The target is a gamma-glutamylcyclotransferase family protein from Opitutaceae.

Target sequence: MTLPRHRHVHRLFVYGTLMRGESNHRLMAGHRFVTRARTLARYRLYNLGDYPGMVEDPVNPLSVEGEIWEVDAAGLAALDAFEGVAEALYARVPVPLAPPHADLAVDGYLYLRPVTGAADIGGRWR

Starting antibody Fv, with heavy (HC) and light (LC) chains each numbered sequentially: VH: QVQLVQSGAEVKKPGSSVKVSCKASGYTFTNYAINWVRQAPGQGLEWMGRVFIYNGVTDYAEKFKKRVTITADKSTSTAYMELSSLRSEDTAVYYCARELSKSIAFAYWGQGTLVTVSS VL: EIVLTQSPDFQSVTPKEKVTITCSANSAIKNFYWYQQKPDQSPKLWVHGASTLASGVPSRFSGSGSGTDFTLTINSLEAEDAATYYCHHMSNYSSTFGGGTKVEIK

No experiment stands behind the structures or binding outcomes here; all are computed predictions.

Gain, loss or no change from HC p.Ser103Leu? A large predicted gain. In CDR-H3, serine hydrogen bonds to target Asp50, whereas leucine only grazes target Asp50, Tyr51 and Phe82. That hardly explains the gain, which may come from new packing elsewhere: HC Asn31, Tyr32 and Tyr54 meet target Ala78, Ala81 and Ala74, respectively. This design becomes the baseline.

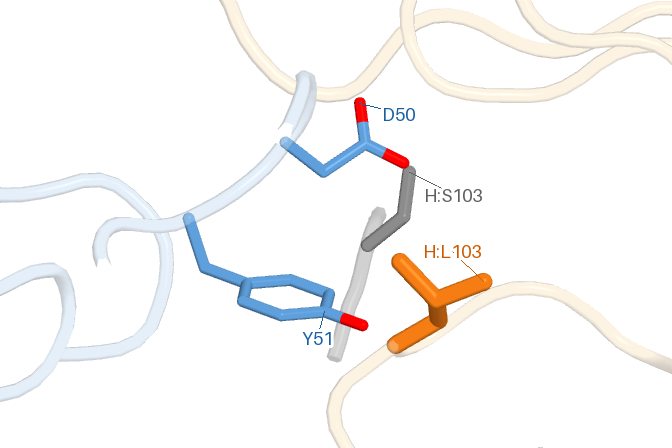
HC p.Ser103Leu beside target Asp50 and Tyr51, with the old side chain gray, the new one orange and target residues blue. The close-ups each come from a single predicted structure, whose polar contacts are dashed; the discussion ignores those that don't recur across predictions.

How would you characterise the impact of HC p.Ser101Asn on the bound state? The modelled complex is destabilised. This CDR-H3 serine hydrogen bonds to the backbone of target Ala81, while the longer asparagine rests against target Gly84 instead. In this pose, that seems a poor exchange, and the baseline keeps serine.

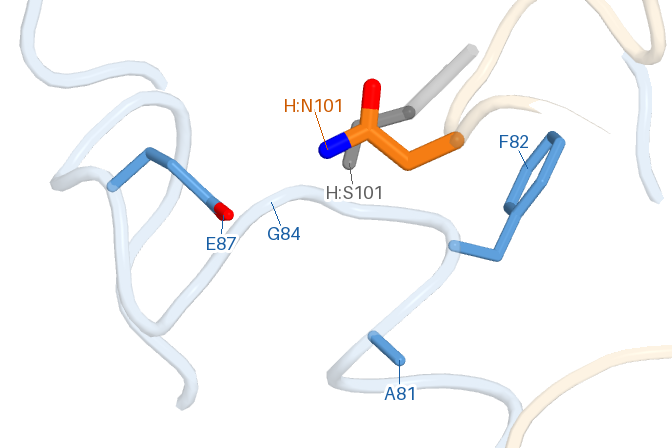
HC p.Ser101Asn with target Ala81, Phe82, Gly84 and Glu87.

Is complex formation favoured or disfavoured by LC p.Asn31Ser? Strongly disfavoured, the prediction says. The CDR-L1 asparagine hydrogen bonds to target Asn24 and the backbone of target Ser23. Serine, probably too short to make those bonds, merely brushes the latter residue. Asparagine stays.

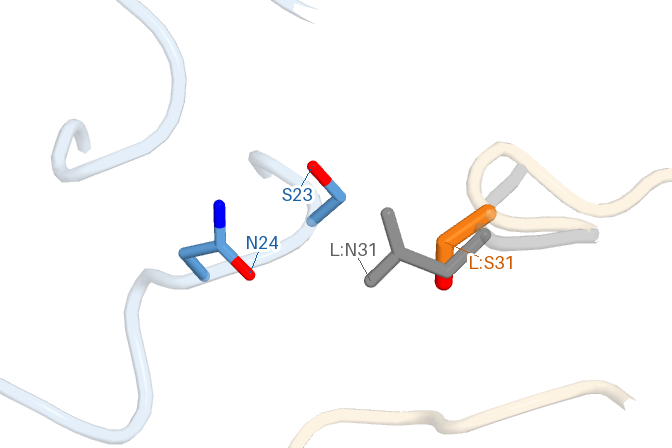
LC p.Asn31Ser with target Ser23 and Asn24.

Suppose you are deciding whether to order the HC p.Asn31Ser variant: does it bind better or worse than the baseline? Worse; predicted binding drops. In CDR-H1, asparagine lies against target Ala78 and Ala81, and serine only skims that helix. Small alanines offer little to grip, so the binder presumably has to supply the reach. The substitution is dropped.

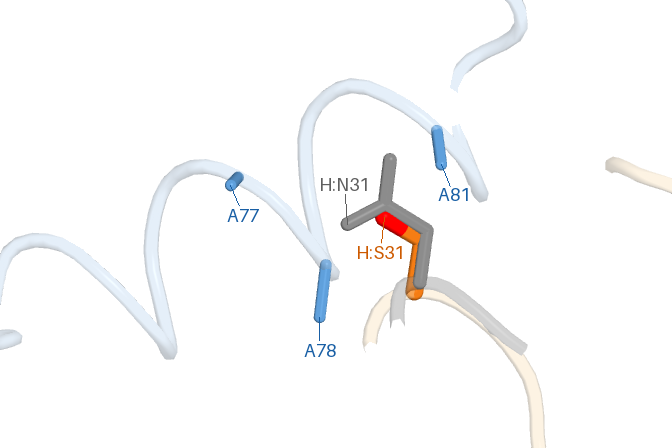
HC p.Asn31Ser with target Ala77, Ala78 and Ala81.

With HC p.Lys102Thr, is binding tightened or loosened? Greatly loosened, by the look of the prediction. This CDR-H3 lysine nestles among target Tyr51, Phe82, Glu83, Leu89 and Tyr90, forming a salt bridge with the glutamate and a backbone-to-backbone hydrogen bond with the phenylalanine. Threonine retains only faint contact with target Phe82. A long hydrocarbon stem with a positive tip appears well suited to this aromatic, acidic site, and lysine remains.

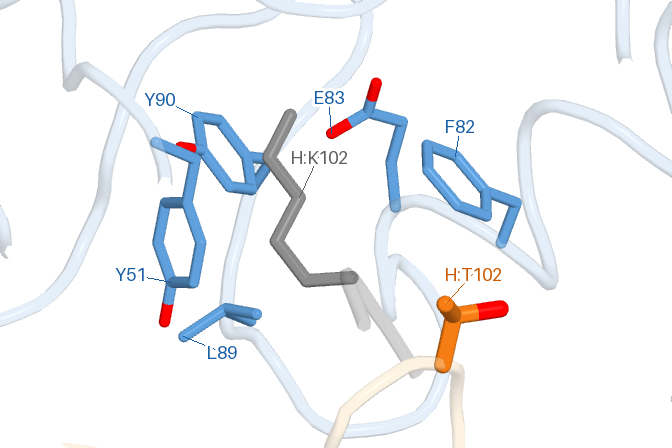
HC p.Lys102Thr with target Tyr51, Phe82, Glu83, Leu89 and Tyr90.

Gain, loss or no change from LC p.Tyr93Gly? A large computed loss. The CDR-L3 tyrosine leans on target Arg26, which glycine scarcely reaches. Removing the ring takes away a packing surface and may also loosen the loop. A new hydrogen bond from the HC Thr58 backbone to target Arg26 evidently cannot compensate, so the baseline stands.

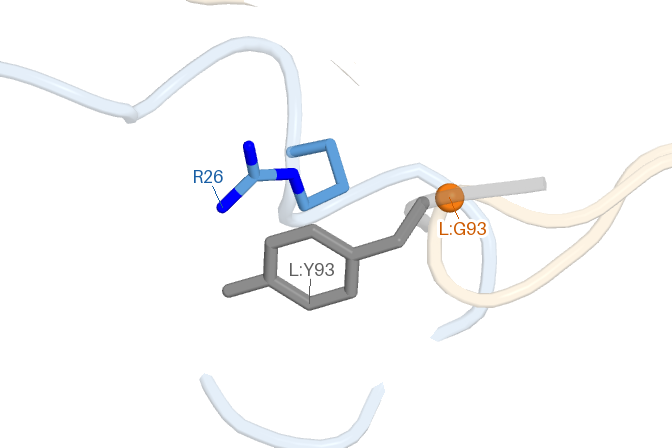
LC p.Tyr93Gly with target Arg26.

What does HC p.Ala105Pro do to the bound state? It is predicted to stabilise it. Neither residue makes steady target contact from this CDR-H3 position, but the pose shifts. HC Tyr54 gains a hydrogen bond to target Asp72, and HC Asn55 one to the backbone of target Arg26, while HC Ser101 loses its bond to target Ala81. Proline restricts the backbone, so it may act by shaping the loop. It joins HC Leu103 in the baseline.

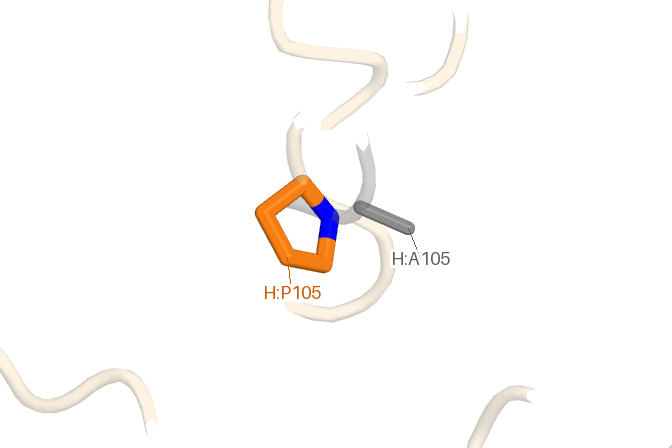
HC p.Ala105Pro, with the old binder laid onto the new pose and no target residue close enough to draw.

Is complex formation favoured or disfavoured by HC p.Asn55Asp + LC p.Ser91Arg? Heavily disfavoured, as modelled. In CDR-H2, asparagine hydrogen bonds to the backbone of target Arg26, Leu27 and Ala29; aspartate, lacking the amide donor, loses those bonds. In CDR-L3, arginine turns a glancing contact with target Asp50 into a salt bridge, while LC Asn92 loses its backbone bond to target Arg26. The lost bonds may outweigh the new charge pair, but either substitution could be responsible. Neither is kept.

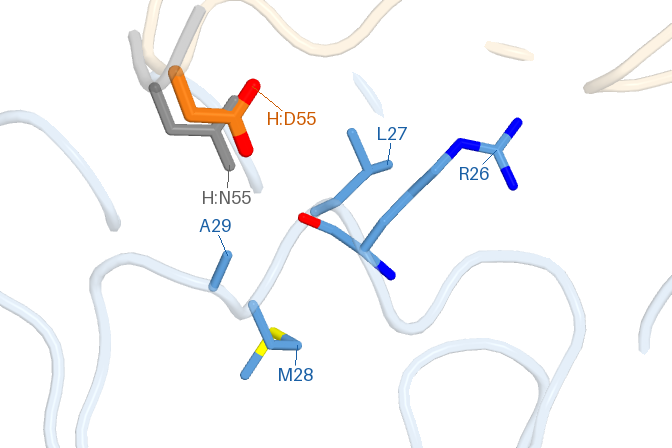
HC p.Asn55Asp with target Arg26, Leu27, Met28 and Ala29.

If you ordered the LC p.Asn92Leu variant, should you expect better or worse binding than the baseline? Worse, according to the prediction. This CDR-L3 asparagine hydrogen bonds to target Ser23 and Asn24, with further bonds through backbone atoms to target Arg26 and Asp50. Leucine simply sits against target Asn24. Its similar size apparently cannot replace a polar network, so asparagine is retained.

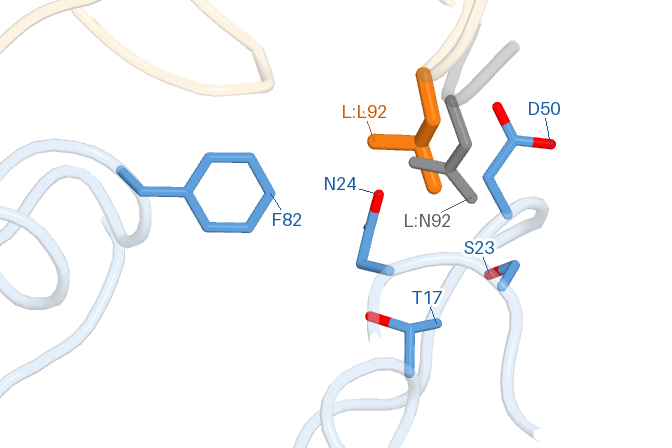
LC p.Asn92Leu with target Thr17, Ser23, Asn24, Asp50 and Phe82.

With HC p.Val57Leu + LC p.Lys30His, is binding tightened or loosened? Loosened, going by the computed result. The CDR-H2 leucine contacts target Arg26 as valine does, and the CDR-L1 histidine settles against target Gly49, which lysine only skirts. HC Asn55, however, loses its bond to the backbone of target Ala29. That may be the cost, though this round cannot separate the substitutions. Both are discarded.

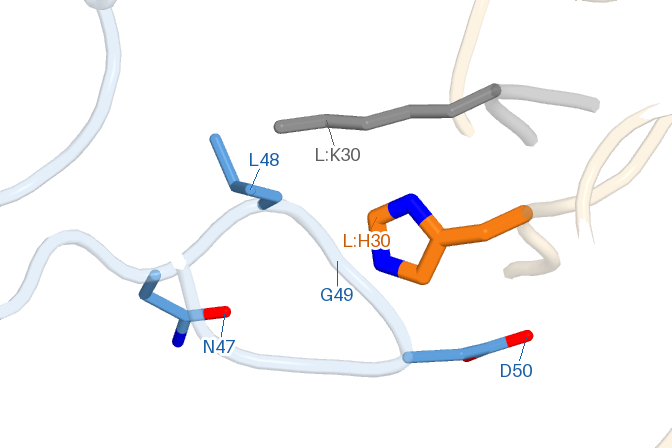
LC p.Lys30His with target Asn47, Leu48, Gly49 and Asp50.

Gain, loss or no change from LC p.Ser91Asn? Essentially no predicted change. Serine in CDR-L3 has only marginal contact with target Asp50, and asparagine has no lasting target contact, so little seems to be at stake in this swap. The baseline keeps serine.

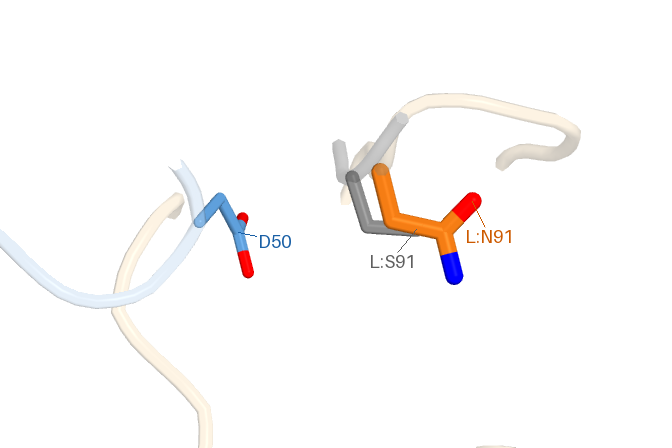
LC p.Ser91Asn with target Asp50.

How would you characterise the impact of HC p.Ser101Asn + LC p.Phe32Leu on the bound state? The modelled complex is stabilised. HC Asn101 replaces serine's faint contacts with packing against target Gly84 and a hydrogen bond to target Glu87. Neither residue at LC position 32, in CDR-L1, steadily touches the target. The same HC substitution fared worse alone, when serine still had a bond to target Ala81 to lose. The shifted pose may explain the reversal, but the LC leucine could also contribute indirectly. Both enter the baseline.

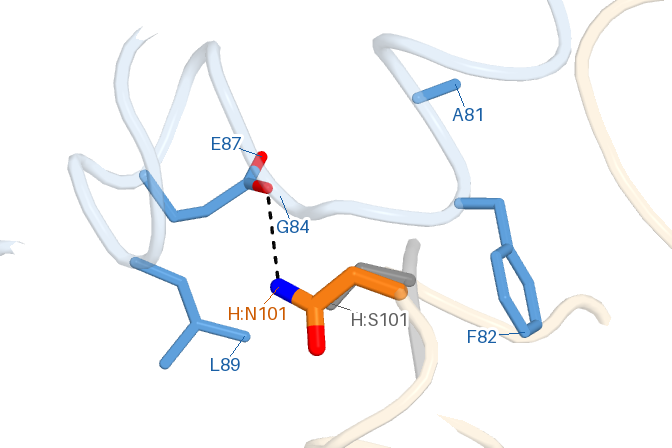
HC p.Ser101Asn with target Ala81, Phe82, Gly84, Glu87 and Leu89.

Is complex formation favoured or disfavoured by HC p.Asp59Pro + LC p.Asn31Asp? Disfavoured, in the prediction. Proline in CDR-H2 still touches target Arg26 but gives up aspartate's salt bridge to it. LC Asn31 by now only grazes target Asp50, and its replacement only grazes target Tyr51. The lost bridge is a plausible cause, though adding negative charge near target Asp50 could also hurt. The baseline is unchanged.

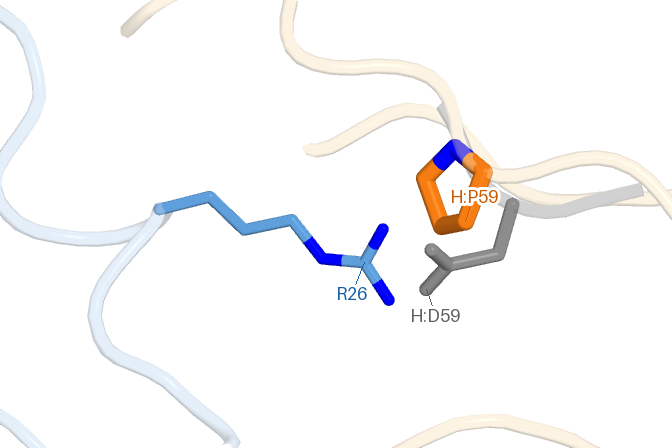
HC p.Asp59Pro with target Arg26.

You are weighing an order for HC p.Tyr54Arg + HC p.Asp59Asn: does it bind better or worse than the baseline? Worse; expected binding falls. Both positions lie in CDR-H2. Tyrosine covers target His31, Ala74, Gly75 and Ala78 and hydrogen bonds to target Asp72. Arginine keeps target His31 and Ala78 but bonds instead to the backbone of target Leu27 and Ala29. Neutral asparagine, meanwhile, forfeits the salt bridge with target Arg26. Either change may matter, and neither goes forward.

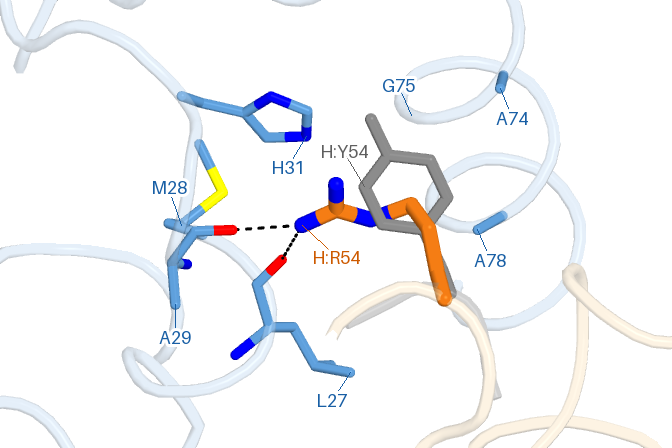
HC p.Tyr54Arg with target Leu27, Ala29, His31, Ala74, Gly75 and Ala78.

With HC p.Thr30Phe, is binding tightened or loosened? Loosened, judging by the prediction. The CDR-H1 threonine hardly reaches target Ala78. Phenylalanine presses against target Ala74, but HC Tyr54 loses both its contact with that alanine and its bond to target Asp72. The new ring seems to displace a more useful neighbour, so threonine stays.

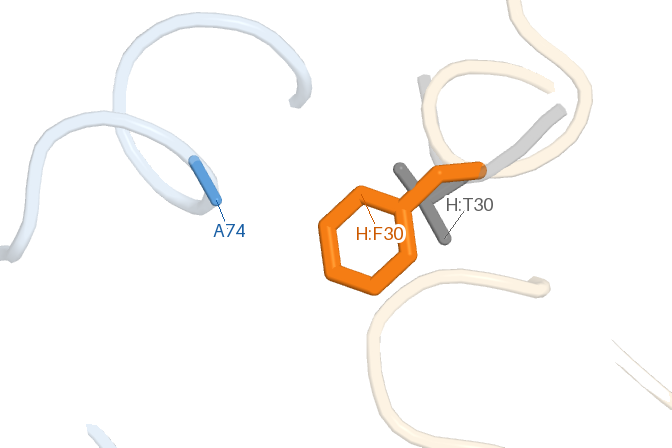
HC p.Thr30Phe with target Ala74.

The best design overall carries HC p.Ser101Asn + HC p.Ser103Leu + HC p.Ala105Pro + LC p.Phe32Leu. It is predicted to bind far better than the starting antibody, with a confidently modelled interface.

Final sequence: VH: QVQLVQSGAEVKKPGSSVKVSCKASGYTFTNYAINWVRQAPGQGLEWMGRVFIYNGVTDYAEKFKKRVTITADKSTSTAYMELSSLRSEDTAVYYCARELNKLIPFAYWGQGTLVTVSS VL: EIVLTQSPDFQSVTPKEKVTITCSANSAIKNLYWYQQKPDQSPKLWVHGASTLASGVPSRFSGSGSGTDFTLTINSLEAEDAATYYCHHMSNYSSTFGGGTKVEIK

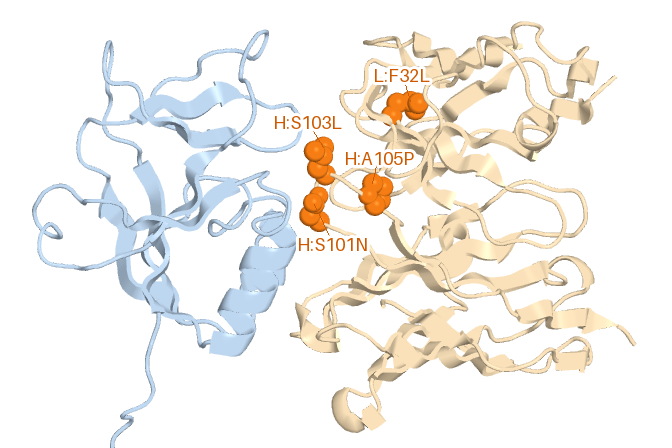
The whole final complex, with the target pale blue, the binder pale orange and side chains that differ from the start as orange spheres.

For this target, the predictions favour a long, positive side chain at HC 102, where lysine reaches target Glu83 among aromatic residues. They also favour a hydrogen-bonding amide at LC 92 for target Ser23 and Asn24, and tyrosine over glycine at LC 93. Asparagine does better than serine at position 31 of both chains, at least before the pose shifts. In CDR-H3, leucine at HC 103 and proline at HC 105 seem to help largely through contacts elsewhere, while asparagine at HC 101, bonding to target Glu87, is supported only alongside that proline and LC Leu32.

In CDR-H2, where the evidence comes from paired substitutions and indirect effects, the predictions favour tyrosine at HC 54 against the target's alanine-rich helix, a hydrogen-bond donor at HC 55 and an acid at HC 59 facing target Arg26. They argue against shortening the side chains that carry the interface, replacing a polar network with hydrocarbon, or adding bulk that wins one contact at a neighbour's expense.